Client: The residue that catches my eye is an arginine, one of two side by side with a histidine right after them, on the surface of a MarR family transcriptional regulator from Cupriavidus. I have a nanobody meant to bind there, and I want to learn which changes in it help.
The target reads: MHAAALALGLAIQRAHAGLRLKLDDELGRRHGIGLTDFALLDHLDSSGGQSALAELMTPLGLQRSAVLKRVLTLEKIGLVARCGLGTSRSVALRPAARAVVSMARETVASICAGAATTLGPSDMDALPAALRTFAAAPGLRLA
The starting nanobody reads: QVQLQESGGGLVQAGGSLRLSCAASGNISSDDYMGWYRQAPGKEREFVAAIVGTENARYADSVKGRFTISRDNAKNTVYLQMNSLKPEDTAVYYCASMDNKYWGQGTQVTVSS

In silico complex, binder last:
């Protein structure tokens, strides 16, 4: 059981590392943003265009200070705007960001579809749910 | 109904400079982004720079520090100042606006060594 769990964890890490490297490169080349930037913008778009800064931590897997650093960079280039103070601070998409998100989604989908051609239809249907269950495990939460 | 017209391309020696212009006709909001893309032979089109309003610019890593995008809303024109040009900058440069819905026909930039 420990050997199988270790193998699963390493497979996830290797899949993530390869995907991150490829997506950072392609998003940078095509759209001038990184994968973390895309994930932040995509989350905002899916949340009605706005989200509290604290609510960005879990979707991105980042501490508050790292989220703030990404937000400040995106604000400087005109894609988001902040409002509020301290722990009540919100982040909103600016209109220009919707174009960037739309184009970046197409790039990400195309790359992921190419990578997924080696998966069968059953795996494509089942794998996202299994990974969501794994990611939500209480043992992965920090104290 | 937006038309984009690029100009300012040409042949230049490595280390040289060029300034590209993109004149827009029709209604473009000052809050819409305008951008420059480029495509070298046998390669896919890639992002170069974009500007929102007159102050919020972003650049591809390969051109940061060498290229500057600017916008003159009174003339409805976007500029790309290209300094310290390298042979790898050789490409057709395209202007684009509004979700890349509108594109110019492109202007050739050739950098010889």

Consultant: That arginine is R30, between R29 and H31. Everything I can tell you here, structures and outcomes alike, is a model's prediction and not a laboratory measurement, so whether any of these designs really binds is unknown. Residues are numbered straight along each chain, without antibody numbering gaps.

In the starting model, the nanobody's framework residues E44 and E46 meet the arginines: E44 forms a salt bridge with R30, though it also sits near the target's E26, a like charge, and E46 lies against R29. Framework F47 pairs backbone to backbone with R29 and rests on R30, H31 and G32. The second binding loop, CDR2, brings V52 to A96, N56 to K76, I77, G78 and R94, and R58 to H31 and I77. In CDR3, D99 touches A99 and N100 touches M103.

Client: Begin with CDR2. What does N to T at position 56 do?

Consultant: The modelled interaction gets weaker, so the starting design stays the current lead. N56 hydrogen-bonds through its side chain to the backbone of the target's K76 and also to R94, while lying against I77 and G78. With T56, the model no longer settles on a clear placement. T is smaller and has no amide group, so it probably can't replace that set of polar contacts.

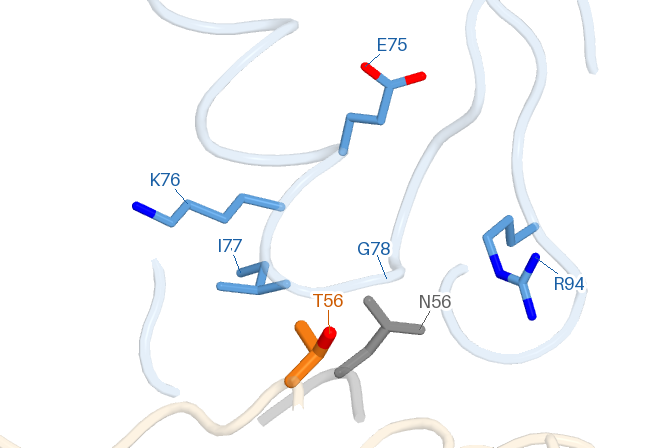
N to T at position 56, with the old side chain in gray, the new one in orange, and the target's E75, K76, I77, G78 and R94 in blue. Each close-up shows one of several predicted models, with close polar atoms joined by dashes; the description keeps to bonds found in a majority of the models.

Client: Now three mutations at once: V to W at position 52 in CDR2, with M to I at position 98 and K to E at position 101, both in CDR3.

Consultant: This variant's modelled interaction gets much stronger, and all three mutations carry forward into the current lead. V52 touched A96, whereas W52 lies against G78 and R94. Neither M98 nor K101 had a steady partner; now I98 lightly grazes A96, A99 and V100, and E101 rests on A99.

The whole pose also shifts. Y33, in CDR1, gains a hydrogen bond to the backbone of I77 and contacts with G78 and L79. E44 moves away from E26, F47 leaves R30, and N56 gives up its bond to K76's backbone. The broad aromatic surface of W52 plausibly helps, but the three mutations came together, so none can claim the gain.

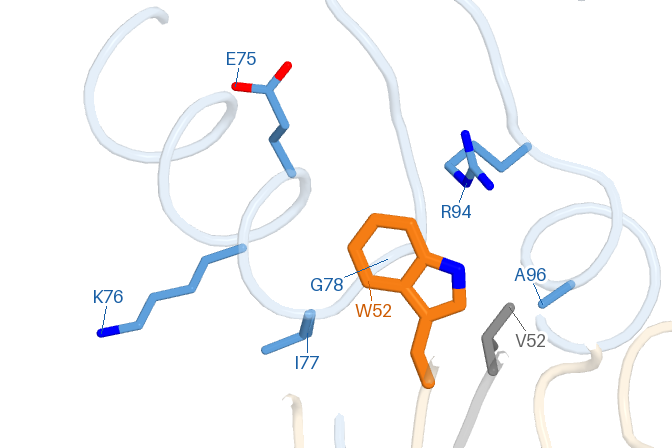
V to W at position 52, shown with the target's E75, K76, I77, G78, R94 and A96.

Client: Take Y to F at position 33 in CDR1, paired with I to E at position 98 in CDR3.

Consultant: Much weaker, in the modelled interaction, and the current lead is unchanged. Y33 was bonded to the backbone of I77 and touched G78, L79 and A96; I98 made only its light contact with A96, A99 and V100. Neither replacement finds a dependable position. One likely problem is E98, which would put a negative charge among small nonpolar side chains, but the pairing leaves the blame unassigned.

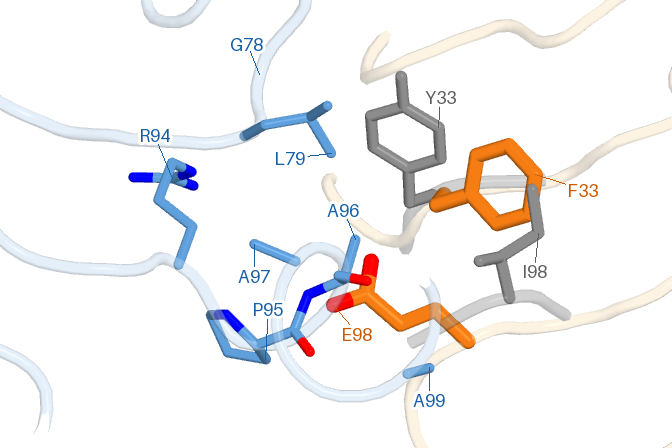
Y to F at position 33 and I to E at position 98, laid onto the earlier design's pose, with the target's G78, L79, R94, P95, A96, A97 and A99.

Client: What about D to T at position 99, in CDR3, by itself?

Consultant: Here the modelled interaction gets stronger, and T99 joins the current lead. After the earlier shift in pose, D99 lay against P95 and A96; T99 keeps the contact with P95. The count of neighbors doesn't explain the gain, but the chemistry may: T has no charge to leave unanswered beside a proline and an alanine. Since this is a single mutation, the predicted improvement belongs to it.

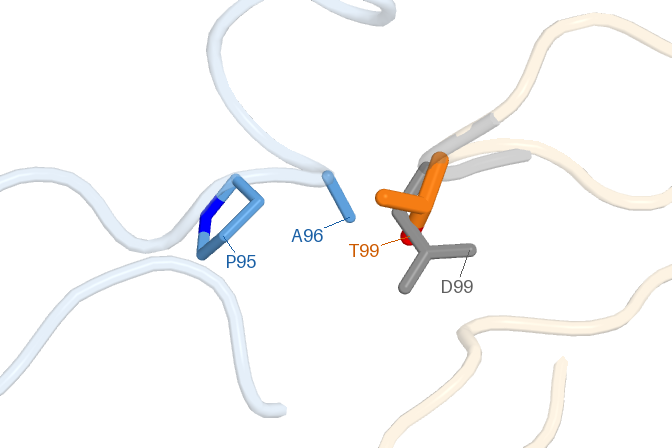
D to T at position 99, beside the target's P95 and A96.

Client: Then W to I at position 52, together with T to M at position 99.

Consultant: That variant is set aside, because its modelled interaction gets much weaker. W52 had been lying against G78 and R94, and T99 against P95. I52 and M99 both lack a placement the model trusts. I offers far less surface than W, which may matter, though M99 could be equally responsible.

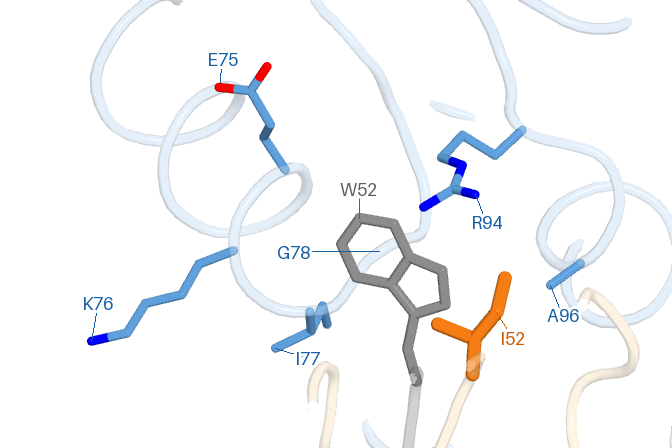
W to I at position 52, with the target's E75, K76, I77, G78, R94 and A96.

Client: Keep T99, and try Y to F at position 33 with W to Q at position 52.

Consultant: The modelled interaction again gets much weaker, and the current lead stands. Y33's bond to the backbone of I77 and its contacts with G78, L79 and A96 are no longer seen, nor is W52's hold on G78 and R94. Q is polar and has no aromatic ring, so it is probably a poor stand-in for W. How much F33 adds to the damage can't be separated.

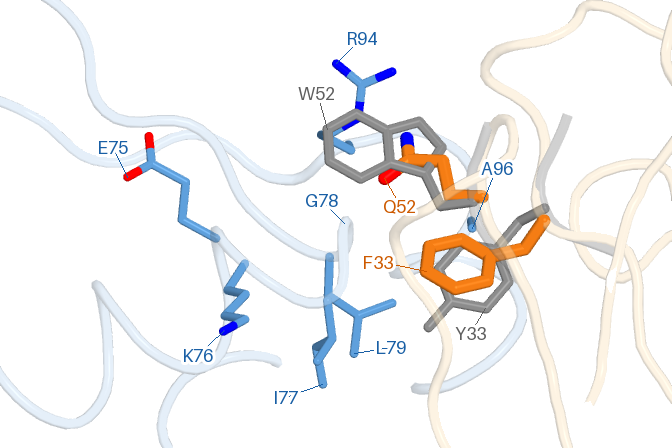
Y to F at position 33 and W to Q at position 52, laid onto the earlier design's pose, with the target's E75, K76, I77, G78, L79, R94 and A96.

Client: Position 33 again, this time Y to L, along with R to Y at position 58 in CDR2.

Consultant: A stronger modelled interaction this time, and both mutations enter the current lead. On paper something is lost: L33 touches only A96, without Y33's bond to I77's backbone, and Y58 lacks the side-chain bonds R58 made to the backbone of H31 and G32. In return, Y58 lies against G32 and I77, W52 extends to I77, and N56 now rests on K76. Perhaps nonpolar and aromatic surface suits this patch better than those hydrogen bonds did, but the two mutations share the credit.

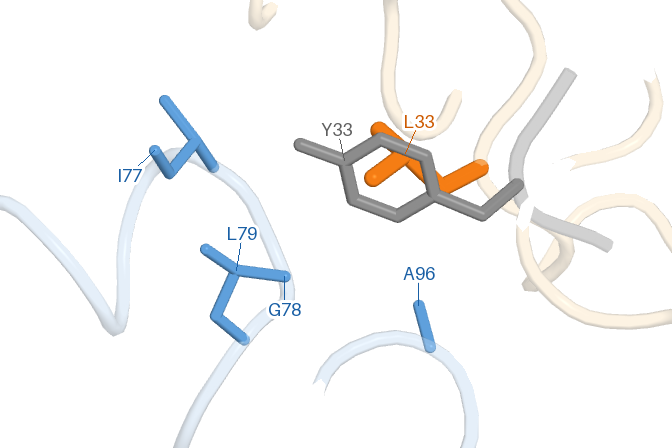
Y to L at position 33, with the target's I77, G78, L79 and A96.

Client: Next, L to N at position 33 and Y to V at position 58.

Consultant: The current lead holds, since the modelled interaction gets much weaker. L33's contact with A96 and Y58's with G32 and I77 both give way to side chains without a settled position. V is much smaller than Y and has no ring, which may leave I77 poorly covered; N33 may contribute too.

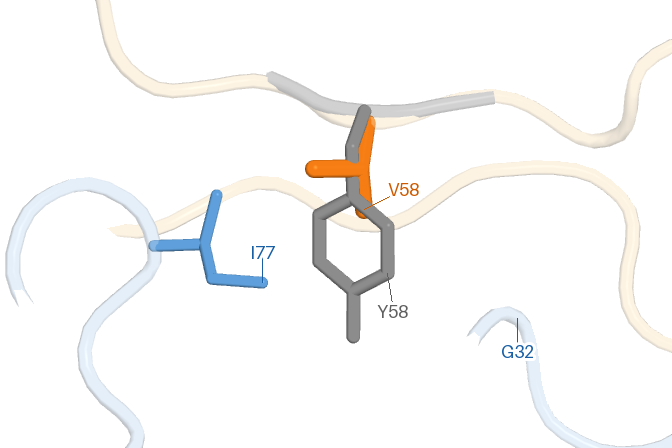
Y to V at position 58, laid onto the earlier design's pose, with the target's G32 and I77.

Client: And Y to W at position 58, alone?

Consultant: It makes next to no difference: the modelled interaction stays about as strong, and Y58 is kept. W58 still lies against I77, and its side chain now bonds to the backbone of G32, where Y58 had simply rested. Both are large aromatics, which may be why the model hardly distinguishes them.

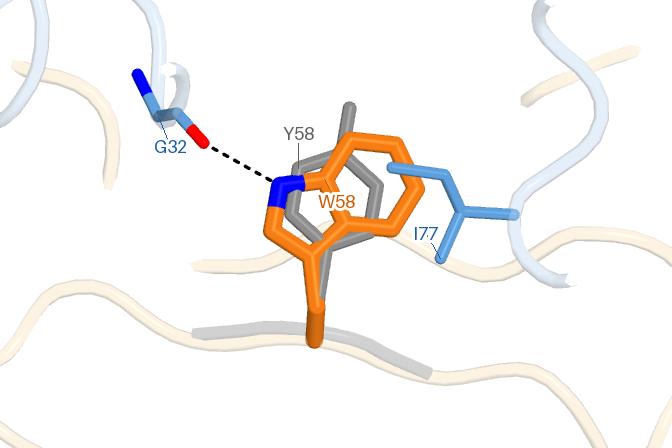
Y to W at position 58, with the target's G32 and I77.

Client: Consider I to L at position 98.

Consultant: The modelled interaction is essentially unchanged, so the current lead keeps I98. I98 grazes A96, A99 and V100; L98 does the same and reaches M103 as well, while T99 loses touch with A96. These are nonpolar side chains of equal size at a lightly used spot, so a small effect is unsurprising.

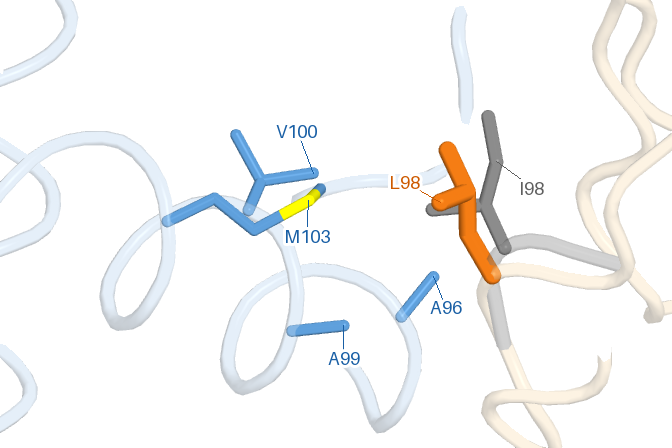
I to L at position 98, with the target's A96, A99, V100 and M103.

Client: Now L to I at position 33 with E to F at position 101.

Consultant: Much weaker, as modelled, and neither mutation is adopted. L33 had touched A96 and E101 had touched A99; the model can't place either replacement with confidence. L and I are so alike that the contacts don't explain the size of the drop, and they don't show which mutation causes it.

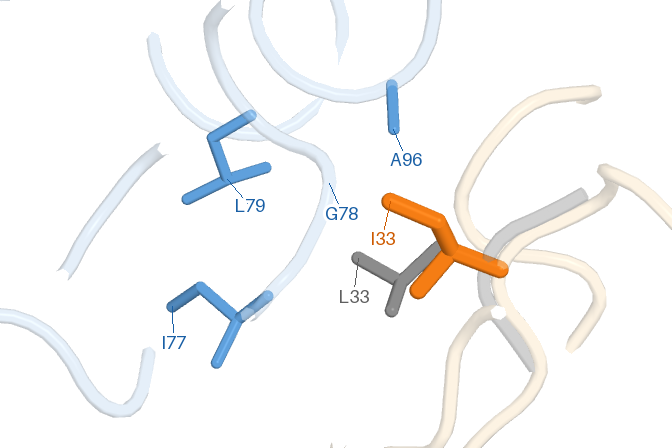
L to I at position 33, laid onto the earlier design's pose, with the target's I77, G78, L79 and A96.

Client: L to N at position 33 comes back, now with T to S at position 99.

Consultant: The modelled interaction gets much weaker, and the current lead remains. L33 sits on A96, and T99 on P95 and A96; N33 and S99 have no reliable placement. N is polar where L met a nonpolar alanine, a likely mismatch. S99 is a smaller change, but it isn't tested separately.

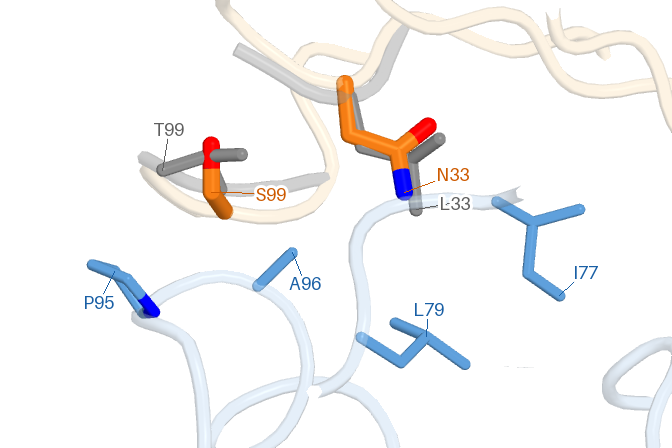
L to N at position 33 and T to S at position 99, laid onto the earlier design's pose, with the target's I77, L79, P95 and A96.

Client: Back in CDR2, W to L at position 52 and Y to F at position 58.

Consultant: Neither is carried forward: the modelled interaction gets much weaker. This time the contacts are visible. W52 spans K76, I77, G78 and R94, but L52 keeps only G78. F58 holds I77 and loses G32, and the salt bridge between E44 and the target's R30 disappears. The smaller reach of L is a reasonable suspect, with F58's share unknown.

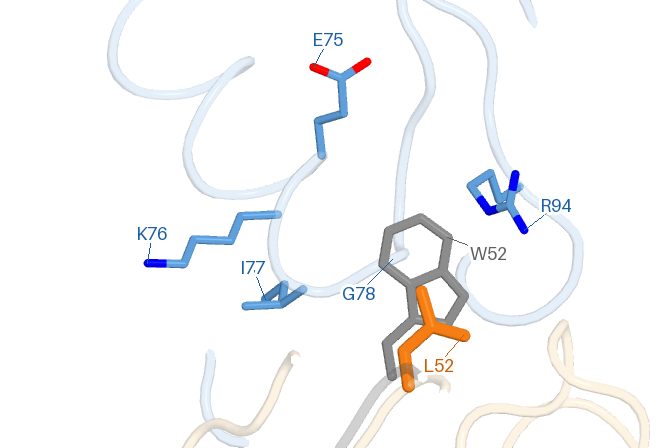
W to L at position 52, with the target's E75, K76, I77, G78 and R94.

Client: N to T at position 56 returns, joined by Y to A at position 58.

Consultant: Once more the modelled interaction gets much weaker, and the current lead stays put. T56 still rests on K76, as N56 did. A58, however, only grazes I77 and misses G32, which fits the loss of a large side chain. That points toward position 58 without proving it.

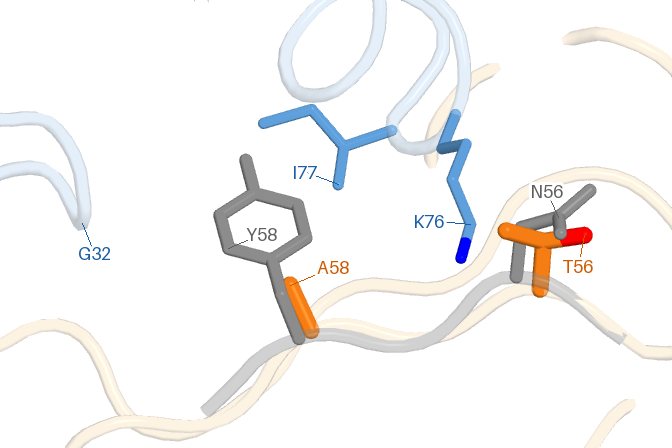
N to T at position 56 and Y to A at position 58, with the target's G32, K76 and I77.

Client: Three together: L to K at position 33, N to L at position 56 and Y to G at position 58.

Consultant: The modelled interaction gets much weaker, so all three are dropped. The contacts of L33 with A96, N56 with K76, and Y58 with G32 and I77 have no dependable replacements. G58 has no side chain to cover I77, and that may be part of the cause, but the three can't be untangled.

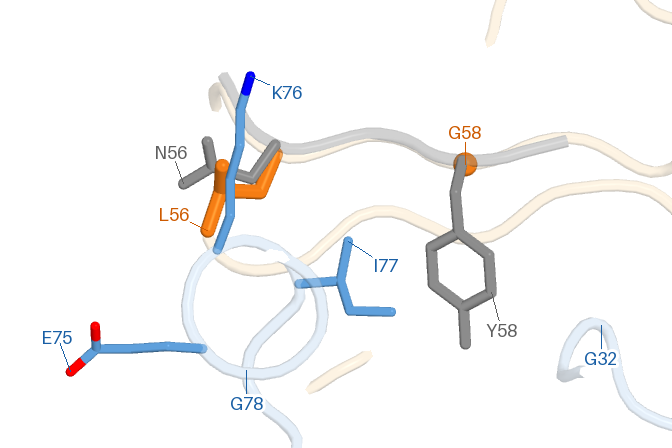
Y to G at position 58 and N to L at position 56, laid onto the earlier design's pose, with the target's G32, E75, K76, I77 and G78.

Client: So which design comes out ahead overall?

Consultant: The variant that brought in L33 and Y58, which also carries W52, I98, T99 and E101. Its modelled interaction is much stronger than the starting design's, and its predicted interface is a confident one.
The best design reads: QVQLQESGGGLVQAGGSLRLSCAASGNISSDDLMGWYRQAPGKEREFVAAIWGTENAYYADSVKGRFTISRDNAKNTVYLQMNSLKPEDTAVYYCASITNEYWGQGTQVTVSS

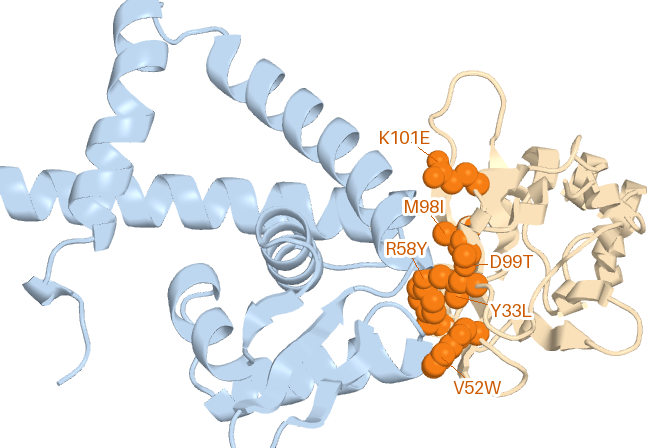
The whole final complex, with the target in pale blue, the nanobody in pale orange, and the side chains that differ from the start as orange spheres.

Client: What does this target want from a binder, then?

Consultant: The predictions favor a broad aromatic at position 52, where W covers K76, I77, G78 and R94. I, Q and L all fare much worse there, though always alongside another mutation. Position 58 favors a large aromatic over G32 and I77: Y and W score alike, while V, A and G appear only in much weaker combinations, as does F.

At position 33, L against A96 is the best seen, though it arrived with Y58. N, K and even I fall in much weaker combinations, so this spot looks demanding. At position 99, uncharged T beside P95 and A96 is favored over D, and that comparison is clean. Position 98 accepts I or L; avoiding a charge there is sensible but less certain. At position 56, keep N: T alone weakens the starting design. E101 stays on A99, with F tried only beside another mutation.

Finally, the arginines. E44 and E46 offer negative charge to R30 and R29, and F47 adds backbone pairing with R29. None of the three was ever varied, so keeping them rests on their contacts and on charge matching, not on a comparison.